The target is a bacterial toxin of the BrnT family.

Target sequence: MEIEWDEIKRFANLRKHGYDLAEAGMVFETPYLIDLDLRRDYGEDRWIVLGYLKGDLIVLVYTDRGEKARIISLRKATLKERRIYEKRITYRL

Starting nanobody (VHH), numbered sequentially along the chain: QVQLQESGGGLVQPGGSLRLSCAASGRISPGFQMSWFRQAPGKEREFVATAGPSGSGTFYADSVQGRFTVSRDNAKNTVYLQMNSLKPEDTAVYYCAIGRPSIYGPPEFYWGQGTQVTVSS

Predicted complex (target, then binder):
């Protein structure tokens, strides 16, 4: 998957969360969970992803831009989100 | 739409090996995971193994860890399950599935028709 990002948002995400949006592509290489992000009306479809980056379970938000995924944010998963991942990645519901 | 075809099933003695293949026809989204499930007679379908979209990162059910290896060839849209040290308890119909597990809603998968694996003396 090809990715893109806004450089201003990249620096903001590094400052706020300690993760670099430019590295988000790694999240898509290992098993992950995904849904449409319905928490708000963003005026565009946004996807929320729960997956791994360099050994950390993280939450990634992106939007589709044709052939690329535009990375919006990247943060560490909460304990609740980790429990969701562990249950659902093996389809044990 | 995506069509899935499993192959490689059969009858094998305990301790033996089989390699299952599942070829997908049609367009597969880059983010889709490819997985194996199985269903023994009278039991619910259970998870066996999954390979991440790049073929990196794998998860296994505890009952097959160390004996089974999942791999995938994205150029061929094919997932493999190498089954070693087979036991009678591994007897089941093995299903290929492709899709994306959901955080909140029900998982969305395309399912194959299944291939029978029988482990018996």
């Amino acid at each position: 998957m090809e990715i893109e990002w806004d450089e201003i948002k990249r620096f903001a995400n590094l400052r706020k969360h300690g993760y670099d949006l430019a590295e988000a592509g790694m999240v898509f290489e290992t098993p992950y969970l995904i849904d449409l992000d319905l928490r708000r009306d963003y005026g565009e479809d946004r996807w929320i992803v729960l997956g791994y980056l360099k050994g950390d379970l993280i939450v990634l938000v992106y939007t589709d831009r044709g052939e690329k995924a535009r990375i919006i944010s990247l943060r560490k998963a909460t304990l609740k989100e980790r429990r969701i991942y562990e249950k659902r990645i093996t389809y044990r519901l | 739409q995506v069509q899935l075809q499993e192959s490689g099933g059969g009858l094998v003695q305990p301790g033996g090996s089989l390699r299952l293949s599942c070829a997908a026809s049609g367009r597969i989204s880059p983010g889709f995971q490819m997985s194996w499930f199985r269903q023994a007679p009278g039991k619910e379908r259970e998870f066996v193994a999954t390979a991440g979209p790049s073929g990196s990162g794998t998860f296994y059910a505890d009952s097959v860890q160390g004996r089974f290896t999942v791999s995938r060839d994205n150029a061929k849209n094919t997932v493999y399950l190498q089954m070693n040290s087979l036991k009678p308890e591994d007897t089941a119909v093995y299903y290929c599935a492709i899709g994306r597990p959901s955080i909140y809603g029900p998982p969305e998968f395309y399912w194959g028709q299944g291939t029978q694996v029988t482990v018996s003396s």

All structures and binding effects described here are predicted by computation, and none has been measured.

The first trial applies p.Pro53Thr + p.Ser102Thr to the starting nanobody, the initial template, and the modelled interaction gets weaker. In the template, CDR2 Pro53 rests against target Thr30 and Tyr32, while CDR3 Ser102 hydrogen-bonds to target Asp35 and, through its backbone, to Arg88. The variant cannot be placed reliably, so its contacts are unknown and neither mutation can be singled out.

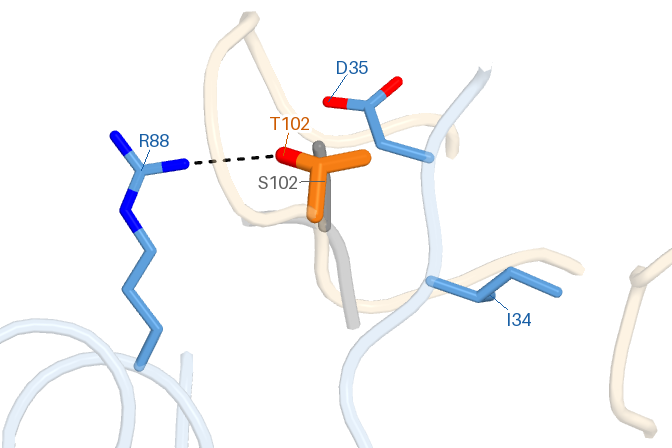
The p.Ser102Thr site beside target Ile34, Asp35 and Arg88, with the old side chain gray, the new one orange and target residues blue. Here and below, any dashes link polar atoms that lie close in one sampled model; the text goes by what most predictions agree on, which may be fewer bonds.

With p.Gly57Lys + p.Pro107Thr, the modelled interaction becomes much weaker. CDR2 Gly57 only grazes target Thr30 and Pro31, as CDR3 Pro107 does target Leu93, and no dependable pose emerges for the variant. Such marginal contacts hardly explain the loss. Glycine and proline both influence backbone geometry, so a change in loop shape is one possibility.

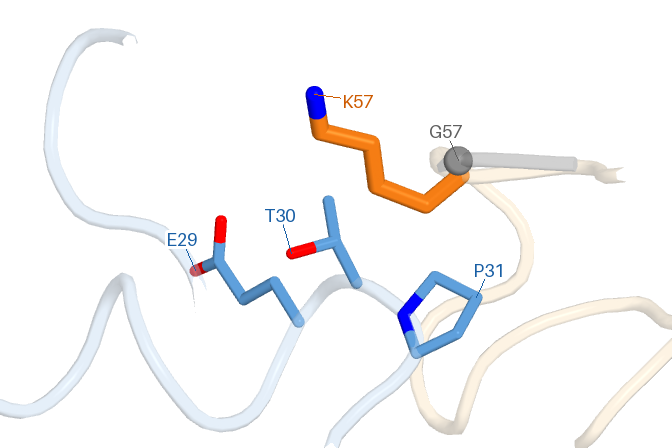
The p.Gly57Lys variant laid onto the template's pose, near target Glu29, Thr30 and Pro31.

The pair p.Ser56Asp + p.Ser102Thr leaves the modelled interaction essentially unchanged. CDR2 position 56 gives up a faint touch on target residues 29 to 31. Thr102 loses serine's hydrogen bond to target Asp35 but bonds to Arg88 through both side chain and backbone, while the backbone of binder Gly105 picks up Asp35. A small hydroxyl residue thus seems acceptable here, which casts suspicion on p.Pro53Thr in the first trial.

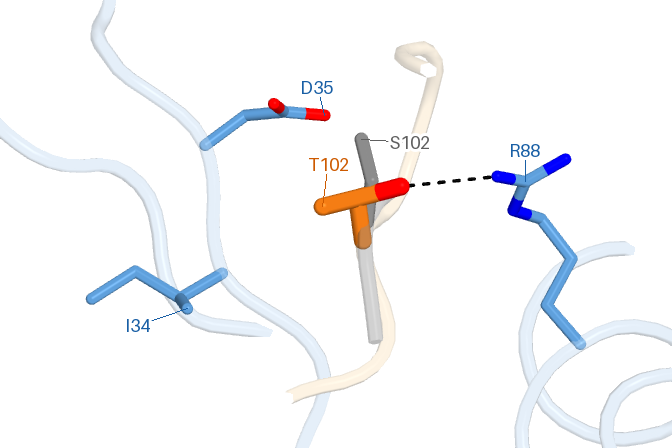
The p.Ser102Thr site with target Ile34, Asp35 and Arg88.

Tested alone, p.Arg100Tyr weakens the modelled interaction. CDR3 Arg100 lies against Ile34 on a target strand, whereas the tyrosine variant has no trustworthy pose. A rigid, neutral ring may be a poor substitute for a flexible, positive side chain so near target Asp35.

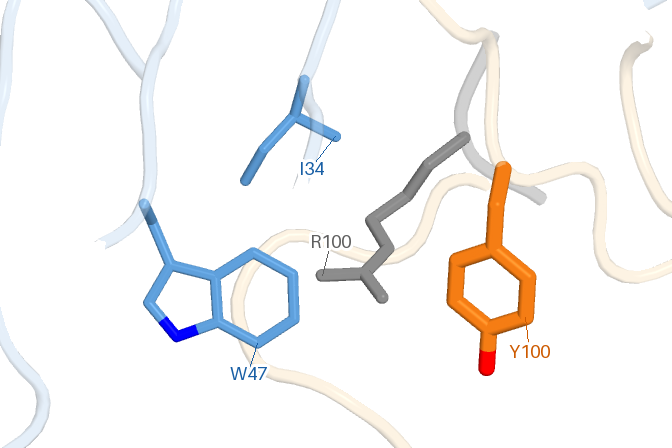
The p.Arg100Tyr site with target Ile34 and Trp47.

The modelled interaction also gets weaker with p.Pro53Ala. This removes the CDR2 ring that sits on target Thr30 and Tyr32, and the placement of the nanobody becomes uncertain. Proline probably supplies both a nonpolar surface and a backbone constraint that neither alanine nor threonine reproduces.

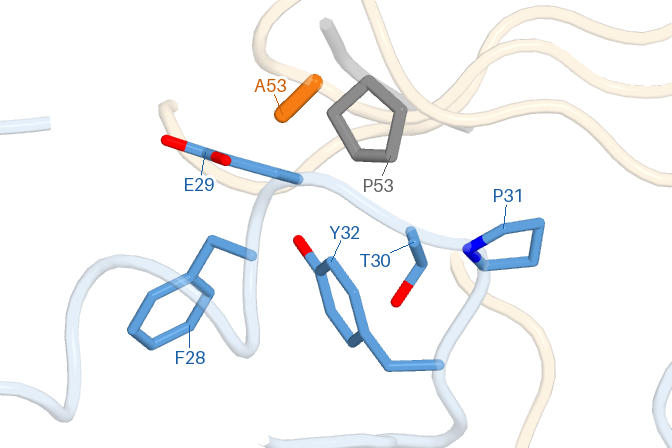
The p.Pro53Ala site with target Phe28, Glu29, Thr30, Pro31 and Tyr32.

Next comes p.Pro30Ile + p.Pro101Arg, and the modelled interaction gets much stronger. CDR1 Pro30 has no lasting contact, but Ile30 packs against target Met1, Tyr62, Asp64, Lys68 and Ala69, with a backbone hydrogen bond to Tyr62. In CDR3, Arg101 keeps proline's backbone pairing with target Ile34 and its contact with Tyr91. It leaves target Leu33 and adds hydrogen bonds to the backbone of Thr90, Tyr91 and Arg92, which proline has no donor to make.

The pose shifts as well. Binder Arg27 forms a salt bridge with target Asp64, and binder Phe32 and Gln33 settle on target Trp47 and Tyr32, respectively. Some contacts of framework Phe37 and Phe47 and of CDR2 Ser54 disappear. The gain plausibly reflects a wider grip, though it cannot be divided between the mutations. Both enter the template.

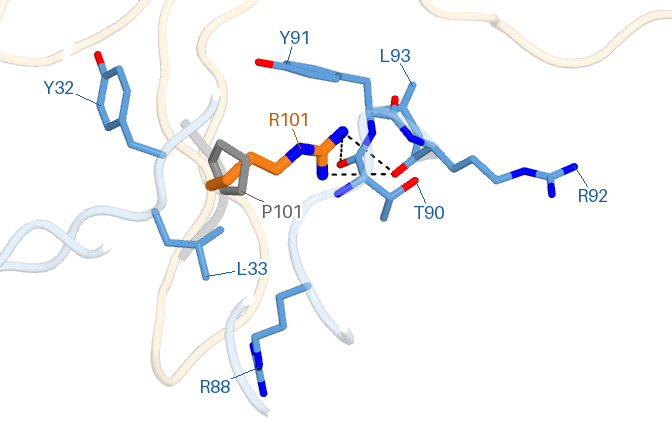
The p.Pro101Arg site with target Tyr32, Leu33, Arg88 and residues 90 to 93.

Introducing p.Gly31Asn makes the modelled interaction much weaker. CDR1 Gly31 hydrogen-bonds through its backbone to target Tyr32. Asn31 instead touches target Ile34 and bonds to Tyr62, and binder Arg100 reaches target Trp47. However, binder Arg27 loses its salt bridge and Ile30 withdraws from target Asp64 and Lys68. The added side chain appears to push CDR1 out of a close fit.

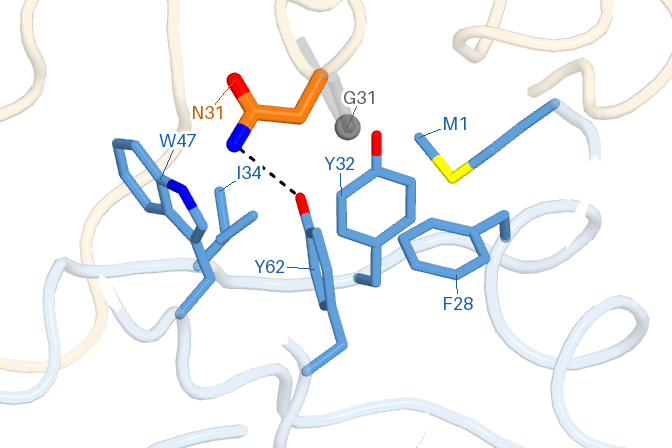
The p.Gly31Asn site with target Met1, Phe28, Tyr32, Ile34, Trp47 and Tyr62.

With p.Gln33Leu, the modelled interaction gets stronger. This CDR1 position moves from target Tyr32 to Leu93, at the end of the target chain, where a leucine pair makes a natural hydrophobic match. Framework Phe37 and Arg45 lose their own contacts with Leu93. Binder Arg27 trades its salt bridge with target Asp64 for one with Asp45 and also lies along Leu36, so the benefit may be partly indirect. The mutation is carried forward.

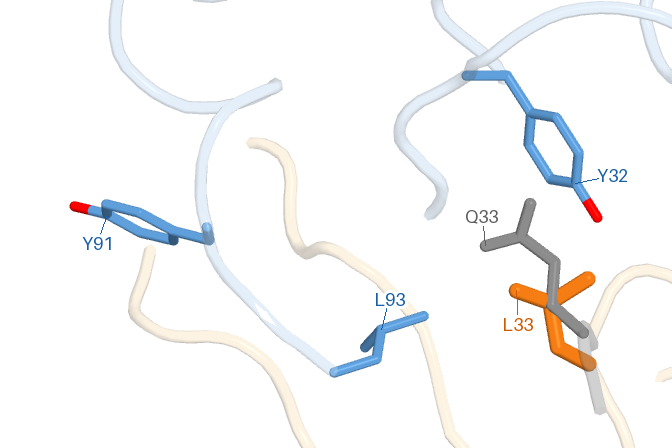
The p.Gln33Leu site with target Tyr32, Tyr91 and Leu93.

The combination p.Gly31Asp + p.Gly99Phe greatly weakens the modelled interaction. In the template, the Gly31 backbone bonds to target Tyr32 and Tyr62, while CDR3 Gly99 just brushes target Leu93. The variant yields no reliable pose. Either larger residue could crowd the interface, although the asparagine result already suggests that position 31 has little room.

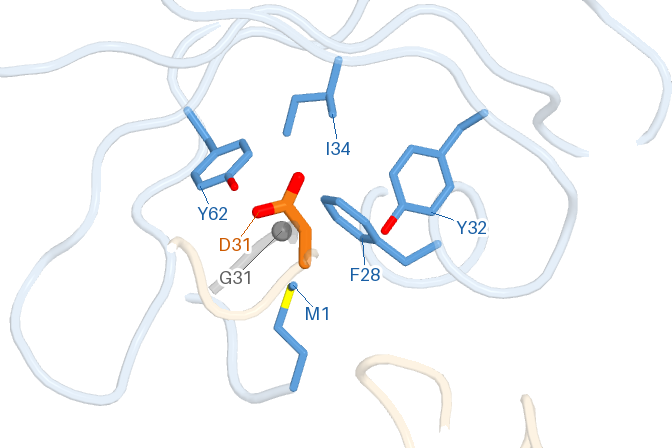
The p.Gly31Asp site with target Met1, Phe28, Tyr32, Ile34 and Tyr62.

A stronger modelled interaction follows from p.Gly52Leu + p.Arg101His. Where CDR2 Gly52 has no stable contact, leucine covers target Phe28, Glu29 and Thr30, offering nonpolar surface to a helix and the adjoining loop. His101 preserves the backbone pairing with target Ile34 and the contact with Leu93. It exchanges arginine's packing on target Leu33 and Ile89 for Thr90, and its hydrogen bonds to the backbone of Ile89 and Tyr91 for one to that of Arg92.

Framework Phe37 and Phe47 now meet target Leu93 and Arg92, respectively, and binder Thr50 bonds to the Tyr91 backbone, while binder Arg27 loses some packing. Either mutation could account for the gain, and both join the template.

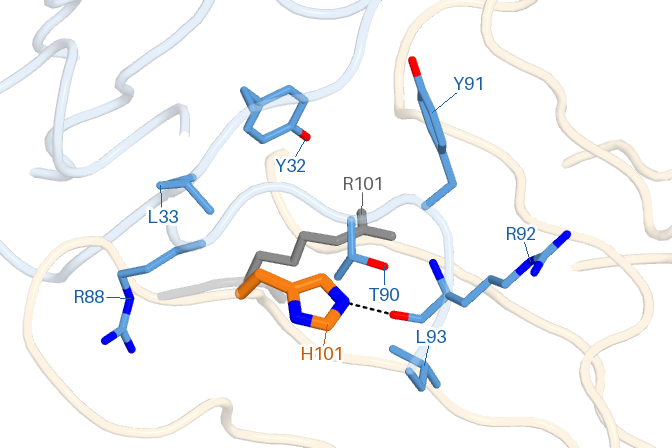
The p.Arg101His site with target Tyr32, Leu33, Arg88 and residues 90 to 93.

Under p.Ser35Leu + p.Ser102His, the modelled interaction gets weaker. Binder position 35 makes no steady contact as either residue. His102 still bonds to target Asp35, and packs against it, but lacks serine's backbone bond to Arg88. Binder Leu33 and His101 gain contacts, yet the newly acquired ones of Phe37, Phe47 and Thr50 are lost. Extra bulk at either site may unsettle the hold on the target's tail.

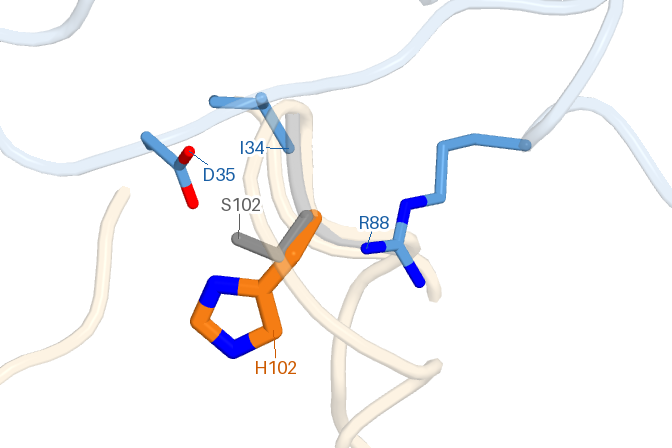
The p.Ser102His site with target Ile34, Asp35 and Arg88.

The mutation p.Ser54Arg makes no clear difference to the modelled interaction. CDR2 Ser54 touches target Phe28 and Glu29 and pairs with the Phe28 backbone. Arginine gives up that pairing but extends to target Met1 and Gly25 and forms a salt bridge with Glu29. Binder His101 and Trp111 each lose a contact with the target's tail. These losses may offset the salt bridge, which could itself be worth little if exposed to water.

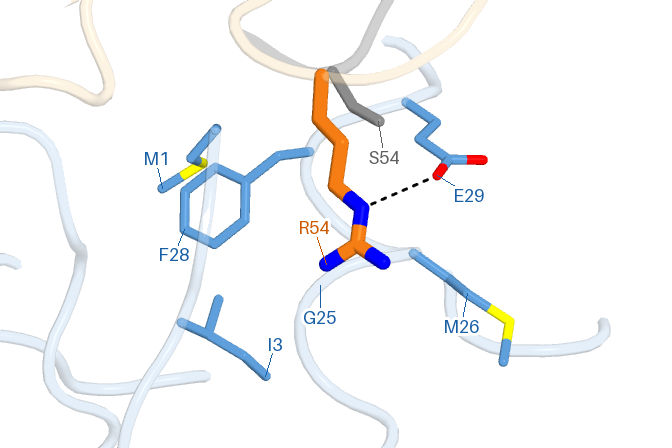
The p.Ser54Arg site with target Met1, Ile3, Gly25, Met26, Phe28 and Glu29.

With p.Ser54Ala, the modelled interaction again holds level. Alanine still rests on target Phe28 and Glu29, though the backbone hydrogen bond is absent. Since serine, arginine and alanine perform alike, this position seems to ask little of its side chain.

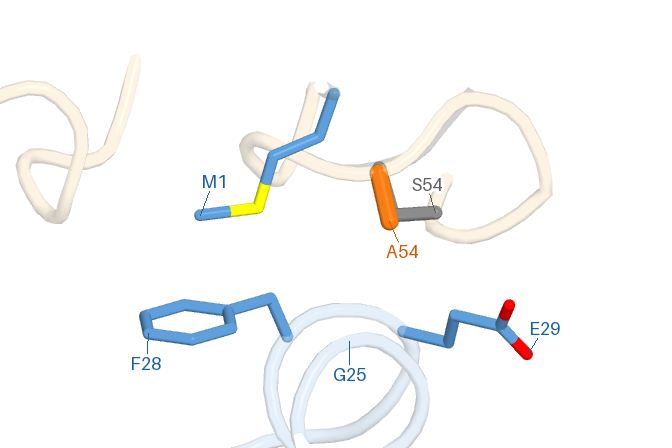
The p.Ser54Ala site with target Met1, Gly25, Phe28 and Glu29.

After p.Arg27Ser + p.His101Tyr, the modelled interaction is about as strong as before. CDR1 Ser27 cannot replace the salt bridge to target Asp45 and makes no regular contact. Tyr101 lies on target Tyr91 and Leu93, without histidine's bond to Arg92, and binder Thr50, Phe59 and Phe109 each lose a contact. The backbone pairing with target Ile34 persists, as it does with proline, arginine and histidine, and may be what keeps this part of CDR3 aligned.

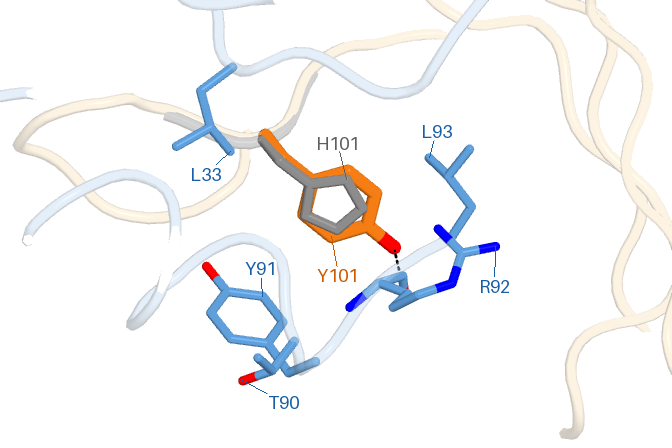
The p.His101Tyr site with target Leu33, Thr90, Tyr91, Arg92 and Leu93.

No appreciable change in the modelled interaction accompanies p.Arg27Phe + p.Leu52Arg. Phe27 replaces the salt bridge with packing on target Leu36, Asp45 and Trp47. Arg52 retains contact with target Phe28 and Thr30, reaches Pro31 and Tyr32, and bonds to the Glu29 backbone, while binder Thr50, Ser54 and Phe59 each shed a contact. Arginine's long aliphatic stem can apparently cover this surface much as leucine does.

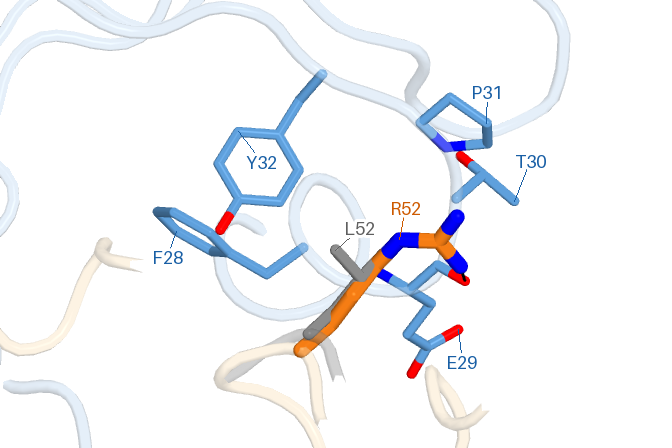
The p.Leu52Arg site with target Phe28, Glu29, Thr30, Pro31 and Tyr32.

The modelled interaction stays much the same with p.Phe109Ala. Removing this CDR3 ring ends its contact with target Leu93, and framework Trp111 loses that contact too. Binder Leu33, however, now packs on target Leu93 and Tyr32, and His101 on target Arg92. Neighboring side chains seem able to share the task of covering the tail.

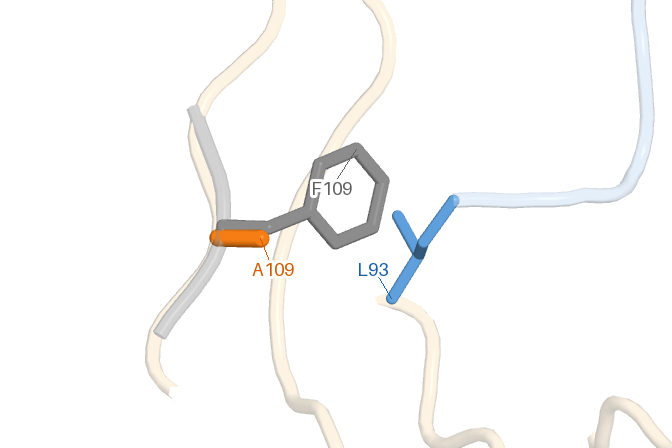
The p.Phe109Ala site with target Leu93.

Combining p.Ile30Leu + p.Ser54Ala neither strengthens nor weakens the modelled interaction noticeably. Leu30 keeps isoleucine's backbone bond to target Asp64 and its contact with Ala69, and touches Lys68 instead of Met1. Ala54 here retains serine's contacts, including the backbone pairing, although binder Leu52 slips off target Phe28. Either branched aliphatic residue appears to suit position 30.

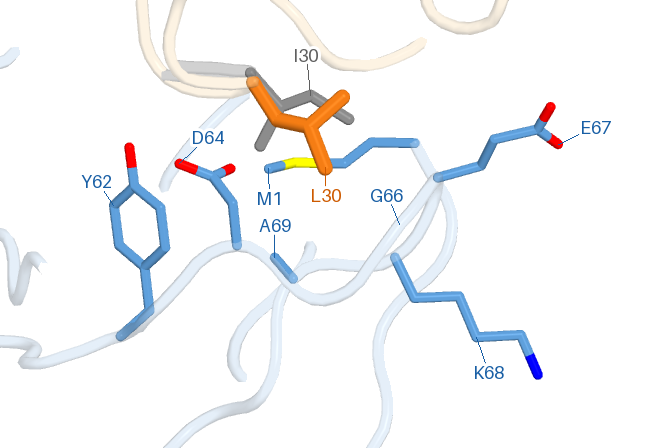
The p.Ile30Leu site with target Met1, Tyr62, Asp64, Gly66, Glu67, Lys68 and Ala69.

With p.Leu52Gly + p.Pro53Ala, the modelled interaction gets weaker. Gly52 gives up leucine's cover of target Phe28, Glu29 and Thr30 and only skims Tyr32. Ala53 still touches target Met1 and Phe28, but replaces proline's packing on Tyr32 with a backbone hydrogen bond. Binder Ser54 loses its backbone pairing, and Arg100 leaves target Trp47. A smaller, more flexible CDR2 probably fits less well, but the cost of losing leucine is not isolated, since p.Pro53Ala alone was unfavorable in the starting template.

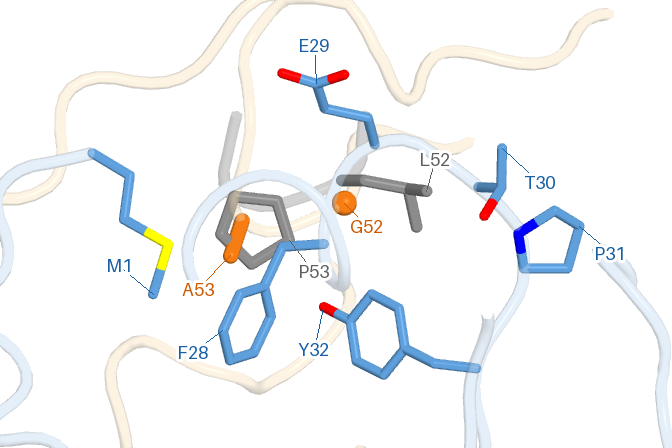
The p.Leu52Gly + p.Pro53Ala sites with target Met1 and residues 28 to 32.

The best design overall carries p.Pro30Ile + p.Gln33Leu + p.Gly52Leu + p.Pro101His. Its modelled interaction is much stronger than that of the starting nanobody, and its interface is predicted with confidence.

Final sequence: QVQLQESGGGLVQPGGSLRLSCAASGRISIGFLMSWFRQAPGKEREFVATALPSGSGTFYADSVQGRFTVSRDNAKNTVYLQMNSLKPEDTAVYYCAIGRHSIYGPPEFYWGQGTQVTVSS

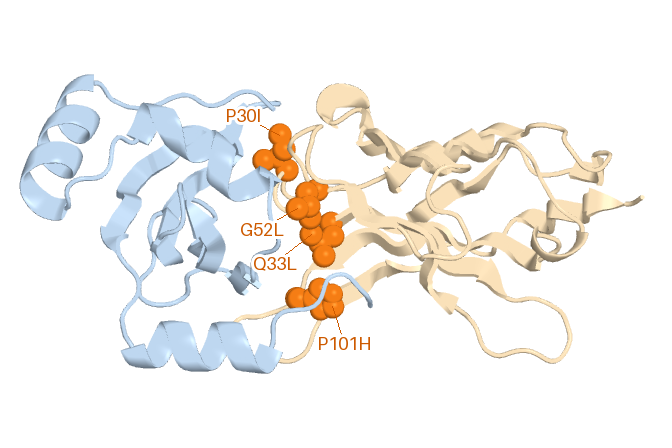
The final complex, with the target pale blue, the binder pale orange and side chains that differ from the start as orange spheres.

The predictions favor a binder whose CDR3 runs along the target strand from Leu33 to Asp35. Binder position 101 pairs with the Ile34 backbone, and residues 102 to 105 hydrogen-bond to target Asp35 and Arg88. Ile103, never varied, fills a hydrophobic patch of target Leu33, Ile34, Ile48 and Leu50. Arginine is preferred to tyrosine at binder position 100, where it finally forms a salt bridge with target Asp35. Histidine or tyrosine serves at 101, and a small hydroxyl residue looks safest at 102.

In CDR1, the models favor a branched aliphatic residue at 30, facing the target around Asp64 and Ala69, and glycine at 31, close against target Tyr32 and Tyr62. Leucine is preferred to glutamine at 33, although its direct contacts vary between models. In CDR2, they favor proline at 53 beside leucine or arginine at 52, covering the target surface around Phe28. Framework Phe37, Phe47 and Trp111 help enclose the target's tail.

Binder positions 27, 54 and 109 appear tolerant, and salt bridges from the first two bring no evident predicted advantage. The changes to avoid are a side chain at 31, loss of Pro53 and tyrosine at 100, along with the pairs p.Gly57Lys + p.Pro107Thr and p.Ser35Leu + p.Ser102His, whose individual effects remain unresolved.